A protein surface that mixes charged and nonpolar groups poses a chemical problem: a binder must cover the greasy parts closely while compensating every polar group from which it strips water. The site considered here, on a BrnT family toxin from Enterobacterales, spreads such a mixture over helix, strand and loop, and the binder was a nanobody (VHH) of 116 residues. All structures and effects on binding were computed by a structure prediction model, so they are plausible estimates rather than measurements.

Target sequence: MDICYDPDKDVKNRRKHGYSLADSALLDWDEMVVYEDNRQPFDEIRLIGLTYGLARLGNRIFSVCFTEHEEVYRIISLRLATRKEIQRYAET

Starting nanobody: QLQLVESGGGLVQAGGSMRLSCAASGSIINYPFGWHRQAPGKQRELVAAIFIGETFYDDSVKGRFTISRDNTKNTVYLQMNSLKVEDTAVYYCARKRRGEPGKRYWGQGTQVTVSS

Here is the predicted structure of the unmutated complex.
Amino acid sequence: MDICYDPDKDVKNRRKHGYSLADSALLDWDEMVVYEDNRQPFDEIRLIGLTYGLARLGNRIFSVCFTEHEEVYRIISLRLATRKEIQRYAET
Amino acid sequence: QLQLVESGGGLVQAGGSMRLSCAASGSIINYPFGWHRQAPGKQRELVAAIFIGETFYDDSVKGRFTISRDNTKNTVYLQMNSLKVEDTAVYYCARKRRGEPGKRYWGQGTQVTVSS
């Protein structure tokens, strides 16, 4: 699995949420609950994943927004899951 | 094949307390567990969940119920305080299956009846 991201978005994500987009490599992708992000019309399909953050991410539940192209995941945002997202993860 | 066995249910007066236990046939370390309940005629709903670094509680039980685990006994607990008649339900313990998103191991359930 290969991960990439826009450096400008990485700066914004660090400022807004306190995490680098590179931290997505520490997510437990095997246990991820994934669904499409239907909230905005985009030219591309965006996905939302909910899963554990491993290692220094403290086994907390994270929300990652990403796209997939040719087995490469482009990370758009990474943050701690909201209460509703934690509930969705527990229920799914 | 993991087996989960709930116990500790029964009849209790409103305002009372009760502790449910969920004994697992294997290790519970690093697995999320949840307590769910199903009242007659209703869909099963999540009540509380315990993850490695976090817990979750439904608003209807927050402040009254506490989920915990004892890894040495392979047991997950639900401490229920200030019980209300609307807490009457069959309570089920569940664990997410590793590598199988959306799938869980379920226990057989234990009845909790809260009388006024």
């Amino acid at each position: 699995m290969d991960i990439c991201y826009d450096p400008d978005k990485d700066v914004k994500n660090r400022r807004k949420h306190g995490y680098s987009l590179a931290d997505s490599a520490l997510l437990d992708w095997d246990e991820m609950v994934v669904y499409e992000d239907n909230r905005q019309p985009f030219d591309e399909i965006r996905l939302i994943g909910l899963t554990y953050g491993l290692a220094r991410l403290g086994n907390r539940i994270f929300s990652v927004c990403f796209t997939e192209h040719e087995e490469v995941y482009r990370i758009i945002s990474l943050r701690l899951a909201t209460r509703k997202e934690i509930q969705r993860y527990a229920e799914t | 094949q993991l087996q989960l066995v709930e116990s500790g249910g029964g009849l209790v007066q409103a305002g009372g307390s009760m502790r449910l236990s969920c004994a697992a046939s294997g290790s519970i370390i690093n697995y999320p567990f949840g307590w769910h309940r199903q009242a007659p005629g209703k869909q099963r709903e999540l009540v509380a969940a315990i993850f490695i670094g976090e817990t979750f509680y439904d608003d209807s039980v927050k402040g009254r119920f506490t989920i915990s685990r004892d890894n040495t006994k392979n047991t997950v607990y639900l401490q229920m305080n200030s019980l209300k008649v609307e807490d009457t339900a069959v309570y089920y313990c569940a664990r997410k299956r590793r590598g199988e998103p959306g799938k869980r191991y379920w226990g057989q359930g234990t009845q909790v009846t809260v009388s006024s």

Residues are numbered sequentially along each chain, not by an antibody scheme. The starting design, which the model could not place reliably on the target, served as the first lead.

Round 1 introduced F51L in CDR2, and per the model, binding moved upward relative to the start. With Phe51 there had been no dependable complex to inspect, whereas Leu51 settled against the target's Tyr52 and Ile61. A flexible aliphatic side chain may have fitted this nonpolar patch better than a rigid ring. The mutant became the current lead.

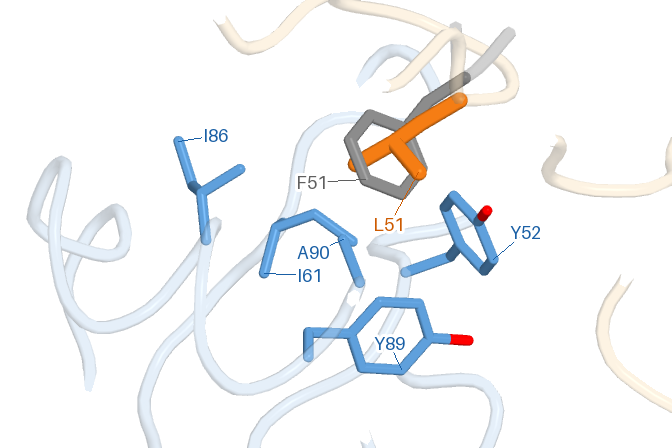
F51L, with the old side chain in gray, the new one in orange, and target residues including Tyr52 and Ile61 in blue. Dashes in these pictures mark polar contacts in a single prediction; the description keeps to bonds found in a majority of the models.

With F56Y in round 2, the binder was predicted to hold the target about as tightly as the current lead did. Phe56 of CDR2 had rested on Arg83 and Gln87 of the target helix. Tyr56 kept the packing on Gln87 and added a hydrogen bond to it, but no longer lay against Arg83. Gain and loss may have cancelled, and Phe56 stayed.

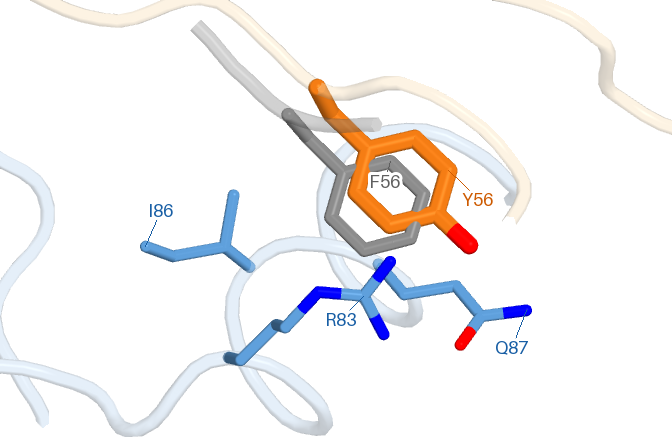
F56Y beside target residues Arg83, Ile86 and Gln87.

In round 3, the computed verdict on L51N was greatly reduced binding. Leu51 had covered the target's Tyr52 and Ile61, but with Asn51 the model found no reliable docking arrangement. Asparagine is close to leucine in size, so the likely fault was its polar amide, which is costly to bury against nonpolar groups. Leu51 was retained.

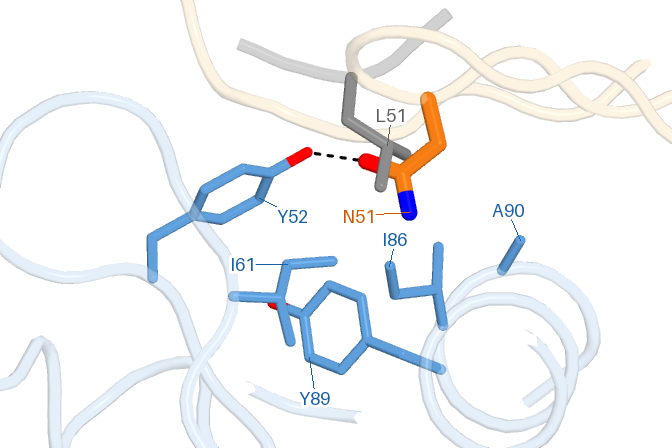
L51N with target residues Tyr52, Ile61, Ile86, Tyr89 and Ala90.

Round 4 tested F56I, and modelled binding moved downward from the current lead. Ile56 touched the target's Ile86 and Gln87 in place of Arg83 and Gln87. Elsewhere the binder's Arg98 gained a salt bridge to target Glu31, but CDR2 loosened: Leu51 left target Ile61, Gly53 lost its backbone hydrogen bond with target Asn59, and Glu54 lost its salt bridge with target Arg60. The ring may therefore have helped to seat the whole loop, and it was kept.

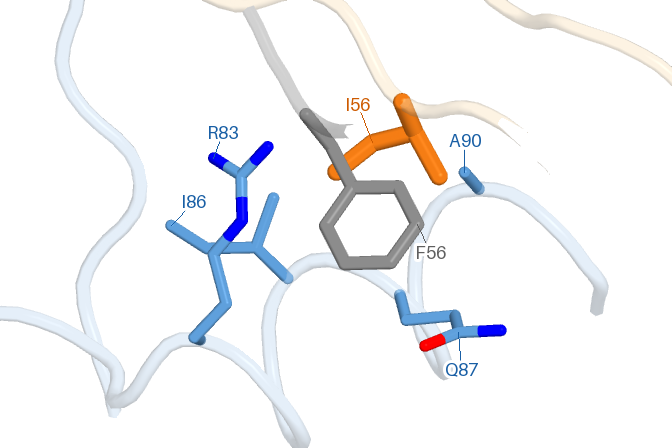
F56I near target residues Arg83, Ile86, Gln87 and Ala90.

With I52T in round 5, the binder appeared in the model to bind far less tightly. Its Ile52, in CDR2, had leaned on the target's Tyr52 and Asn59, and the Thr52 variant could not be placed with confidence. Threonine preserves the branching of isoleucine but is smaller and carries a hydroxyl, which suggested that nonpolar bulk mattered here. The mutation was discarded.

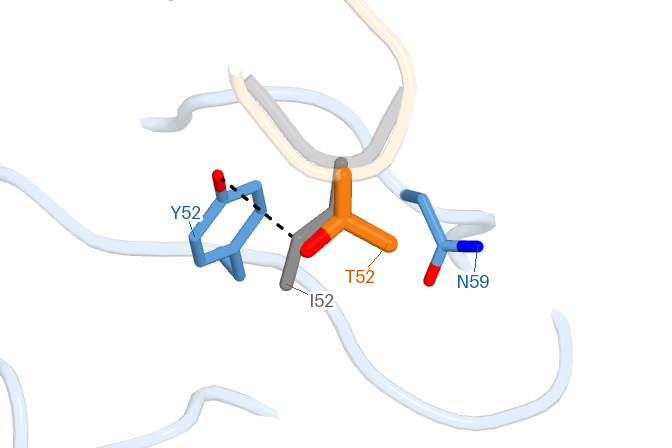
I52T next to the target's Tyr52 and Asn59.

The predicted verdict on T55I, in round 6, was improved binding. Neither Thr55 nor Ile55 made a persistent contact with the target, so the contacts did not explain the gain. An influence on the shape of CDR2 was possible but unproven. Ile55 joined Leu51 in the current lead.

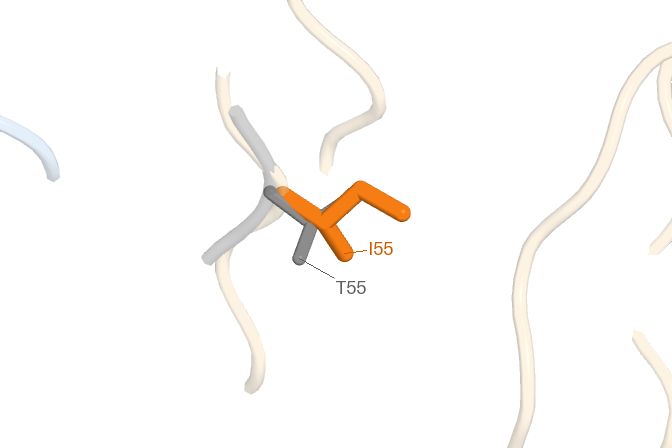
T55I, with no target residue close enough to be drawn.

Round 7 made the mutation R104K in CDR3, and per the model, binding rose. Arg104 had hydrogen-bonded to the target backbone at Ala90, Glu91 and Thr92 while lying against Glu91. Lys104 kept the bonds to Ala90 and Glu91 and lay against Thr92 instead. In addition, the binder's Phe56 now reached target Ile86, and its Pro101 reached target Glu31. The slimmer cation may have let the neighboring surfaces settle together. Lys104 was carried forward.

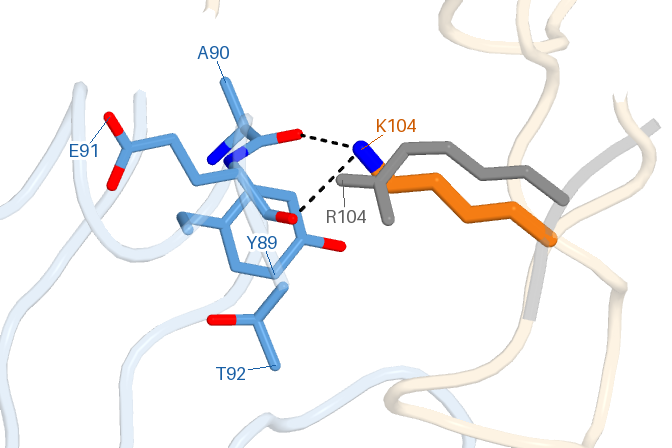
R104K beside target residues Tyr89, Ala90, Glu91 and Thr92.

With K96M in round 8, the binder was expected to bind much less tightly. Lys96 of CDR3 had donated hydrogen bonds to the backbone of the target's Tyr89 and Thr92 and had also packed against Tyr89. Met96 merely touched target Ala90, while the binder's Leu46 lost Ala90 and its Pro101 lost target Glu31 and Met32. Methionine resembles lysine in length but offers nothing to carbonyl oxygens, so the amino group was probably an anchor. Lys96 remained.

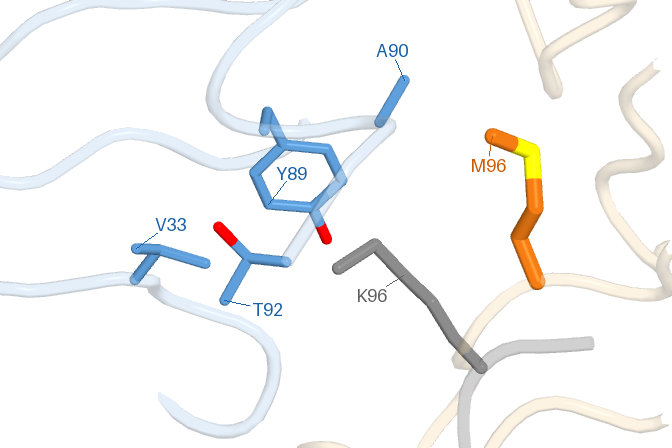
K96M among target residues Val33, Tyr89, Ala90 and Thr92.

Round 9 repeated F56Y, now alongside Ile55 and Lys104, and the computed verdict was essentially unchanged binding. Both rings covered the target's Arg83, Ile86 and Gln87, and Tyr56 again hydrogen-bonded to Gln87. A new hydrogen bond often only replaces one made to water, which could explain why this one brought no clear benefit. The current lead kept Phe56.

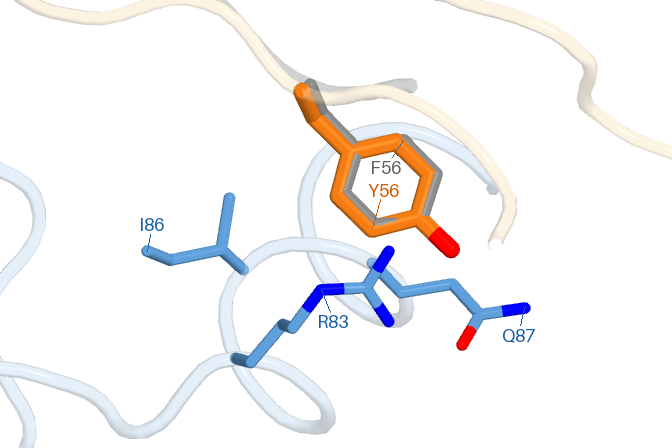
F56Y against the target's Arg83, Ile86 and Gln87.

After L51V in round 10, modelled binding fell far below that of the current lead. The packing of Leu51 on the target's Tyr52 and Ile61 gave way to a complex too uncertain to interpret. Valine is nonpolar but shorter, and it branches closer to the backbone. Taken with phenylalanine and asparagine, it implied that this position needed a particular shape as well as hydrophobicity. Leu51 stayed.

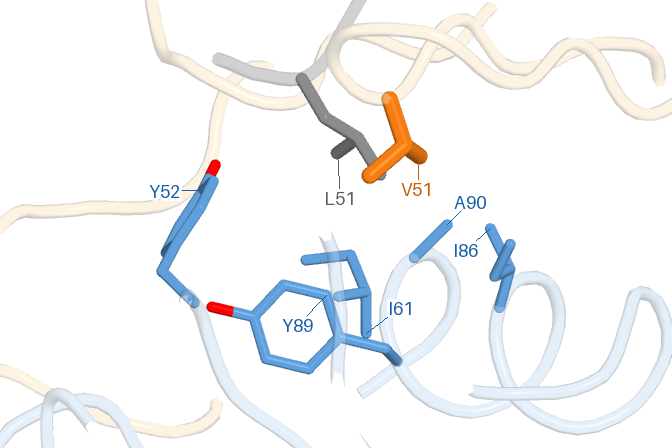
L51V with target residues including Tyr52 and Ile61.

With R98Y in round 11, the binder was predicted to bind less tightly. Arg98 and Tyr98 both lay against the target's Glu31, but Pro101, nearby in CDR3, lost its contact with target Met32. A flexible cation may have suited the acidic neighbor better than a neutral ring did, even without a salt bridge in the current lead. Arg98 was retained.

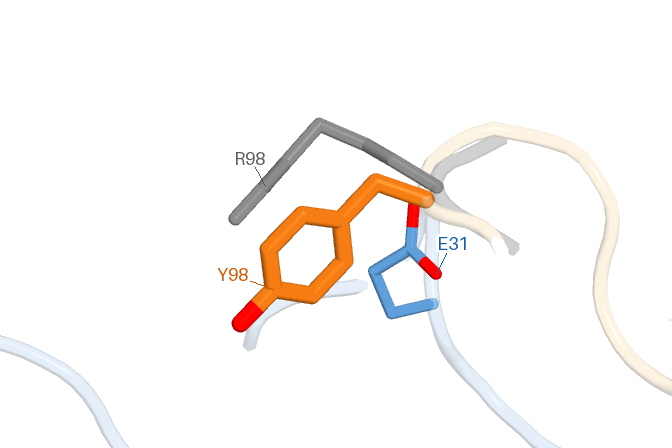
R98Y beside target residue Glu31.

In round 12, the model's verdict on E54F was sharply reduced binding. Glu54 of CDR2 had packed against the target's Arg60 and Ile61, forming a salt bridge with the former and a hydrogen bond to the backbone of the latter. Phe54 kept the packing and reached target Ile86, but made neither polar interaction. Although the binder's Ile52 gained a backbone hydrogen bond to target Tyr52, its Leu51, Gly53 and Phe56 parted from target Ile61, Asn59 and Ile86, respectively. Extra nonpolar surface apparently could not replace the carboxylate, and the mutation was dropped.

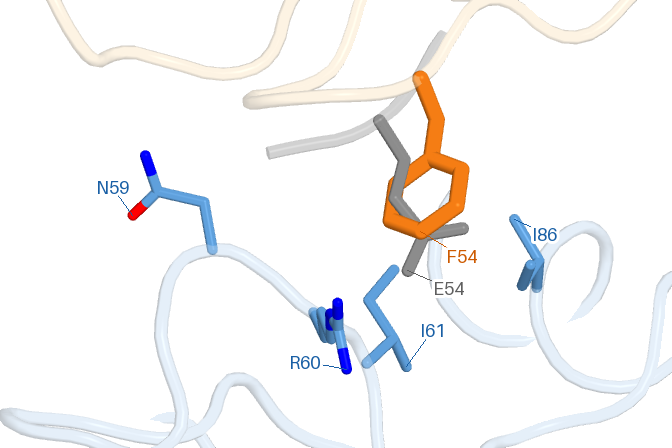
E54F near target residues Asn59, Arg60, Ile61 and Ile86.

Round 13 introduced P32T in CDR1, and per the model, binding moved downward. Pro32 and Thr32 each only grazed the target's Tyr52, so the contacts offered no explanation. Proline restricts the backbone and may have held the loop in a useful shape. It stayed in the current lead.

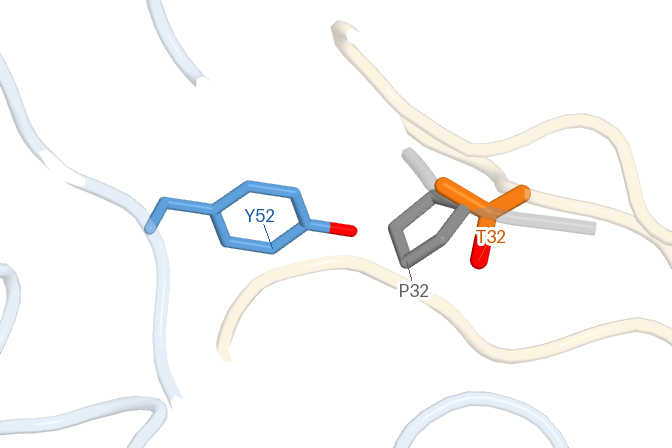
P32T near the target's Tyr52.

With F56L in round 14, the modelled binder appeared to grip the target much less tightly. Phe56 had spanned target Arg83, Ile86 and Gln87, whereas Leu56 met only Ile86. The binder's Ile52 gained a backbone hydrogen bond to target Tyr52, but its Leu51 left target Ile61, and its Glu54 lost both packing and salt bridge with target Arg60. Like isoleucine, leucine seemed unable to stand in for a broad, flat ring, and it was not adopted.

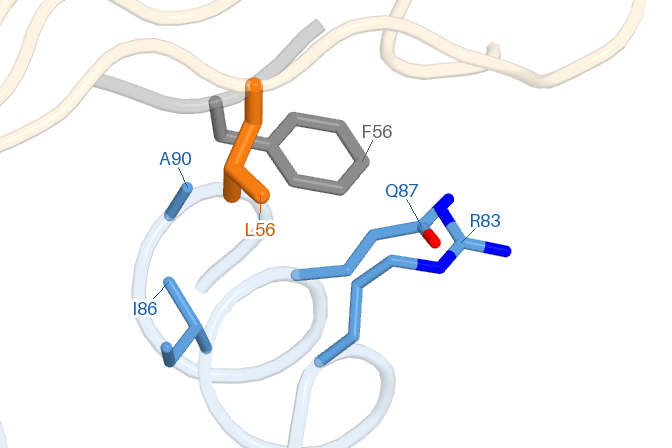
F56L with target residues Arg83, Ile86, Gln87 and Ala90.

The predicted verdict on D58W, in round 15, was reduced binding. Asp58 of CDR2 had only brushed the target's Arg83 and Gln87, while Trp58 packed against Gln87. The added contact did not account for the decline. Perhaps a negative charge near Arg83 had been useful, or the indole was awkward to accommodate. Asp58 was kept.

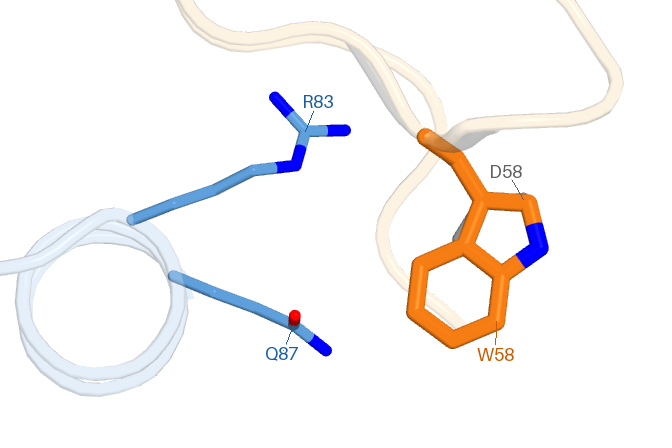
D58W beside target residues Arg83 and Gln87.

Round 16 tested E54W, and computed binding dropped steeply from the current lead. Trp54 touched target Ile86 but gave up all that Glu54 had done at target Arg60 and Ile61. The binder's Leu51 traded target Ile61 for Ala90, and its Ile52 gained a backbone hydrogen bond to target Tyr52, while both Ile52 and Gly53 lost hold of target Asn59. Without the carboxylate, the loop seemed to slip from its seat. Glu54 remained.

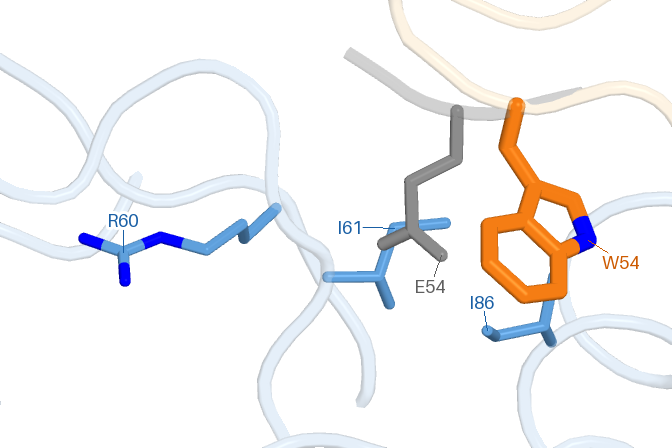
E54W with target residues Arg60, Ile61 and Ile86.

With E54K in round 17, the binder was expected to bind far less tightly. Lys54 likewise exchanged the interactions at target Arg60 and Ile61 for contact with Ile86, and the gain and losses elsewhere matched those of E54F. Repulsion from Arg60 may have contributed, but neutral replacements had also fared badly, so loss of the carboxylate was the likelier common cause. The current lead was unchanged.

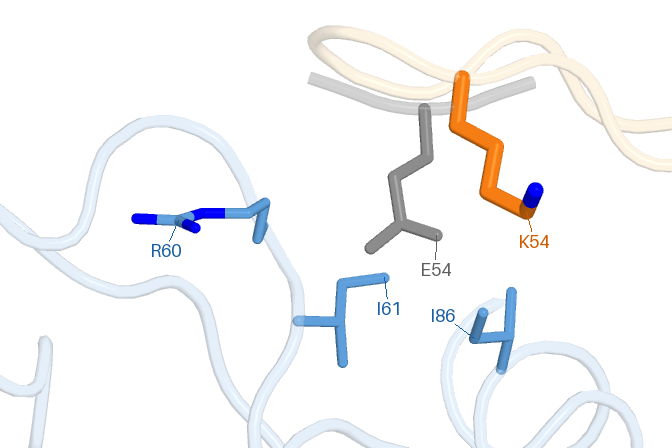
E54K near the target's Arg60, Ile61 and Ile86.

In round 18, the computed verdict on F56R was greatly reduced binding. Where Phe56 had covered the target's Arg83, Ile86 and Gln87, Arg56 left the model without a trustworthy complex. The mutation removed the aromatic ring and would have put a positive charge near Arg83, and either change could have been responsible. Phe56 was retained.

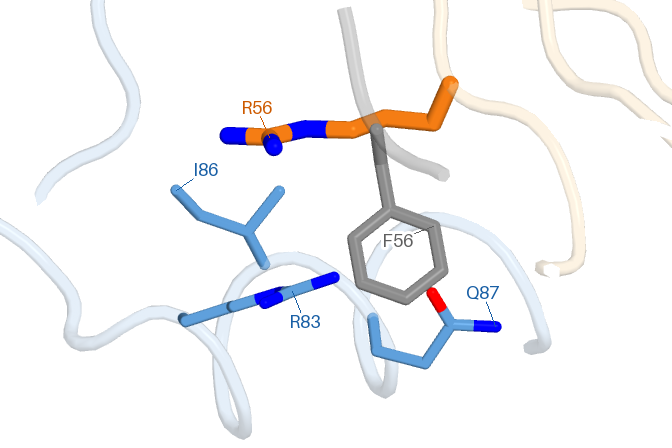
F56R with target residues Arg83, Ile86 and Gln87.

The best design overall was thus the lead from round 7, carrying F51L, T55I and R104K. Its predicted binding was far better than that of the start, although the model was only moderately confident of the interface.

Final nanobody: QLQLVESGGGLVQAGGSMRLSCAASGSIINYPFGWHRQAPGKQRELVAAILIGEIFYDDSVKGRFTISRDNTKNTVYLQMNSLKVEDTAVYYCARKRRGEPGKKYWGQGTQVTVSS

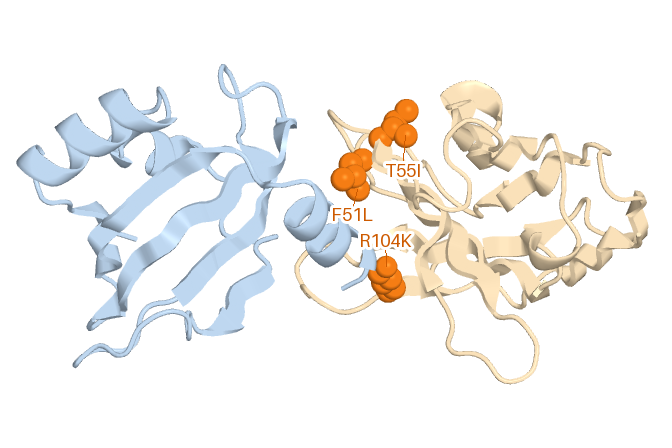
The whole final complex, with the target in pale blue, the binder in pale orange, and side chains that differ from the start as orange spheres.

The predictions favored a binder that gripped this target through both CDR2 and CDR3. In CDR2, they preferred leucine at 51 against target Tyr52 and Ile61, isoleucine at 52 against target Tyr52 and Asn59, and glutamate at 54 to pair with target Arg60 and the backbone of Ile61. Position 56 called for an aromatic ring on the target helix, with phenylalanine and tyrosine about equal. In CDR3, lysines at 96 and 104 suited the backbone at the target's C-terminal end, and arginine at 98 outdid tyrosine beside target Glu31. The binder's Ile55 and Pro32 were also preferred despite little or no contact. Its framework added Leu46 on target Ala90 and Glu91 and a salt bridge from Asp59 to target Arg83, though neither position was varied.

The predictions argued against polar, shorter or aromatic residues at 51, threonine at 52, aliphatic or cationic residues at 56, and tryptophan at 58. They also weighed heavily against giving up the charged, hydrogen-bonding groups of Glu54 and Lys96, for which new nonpolar contacts were no substitute.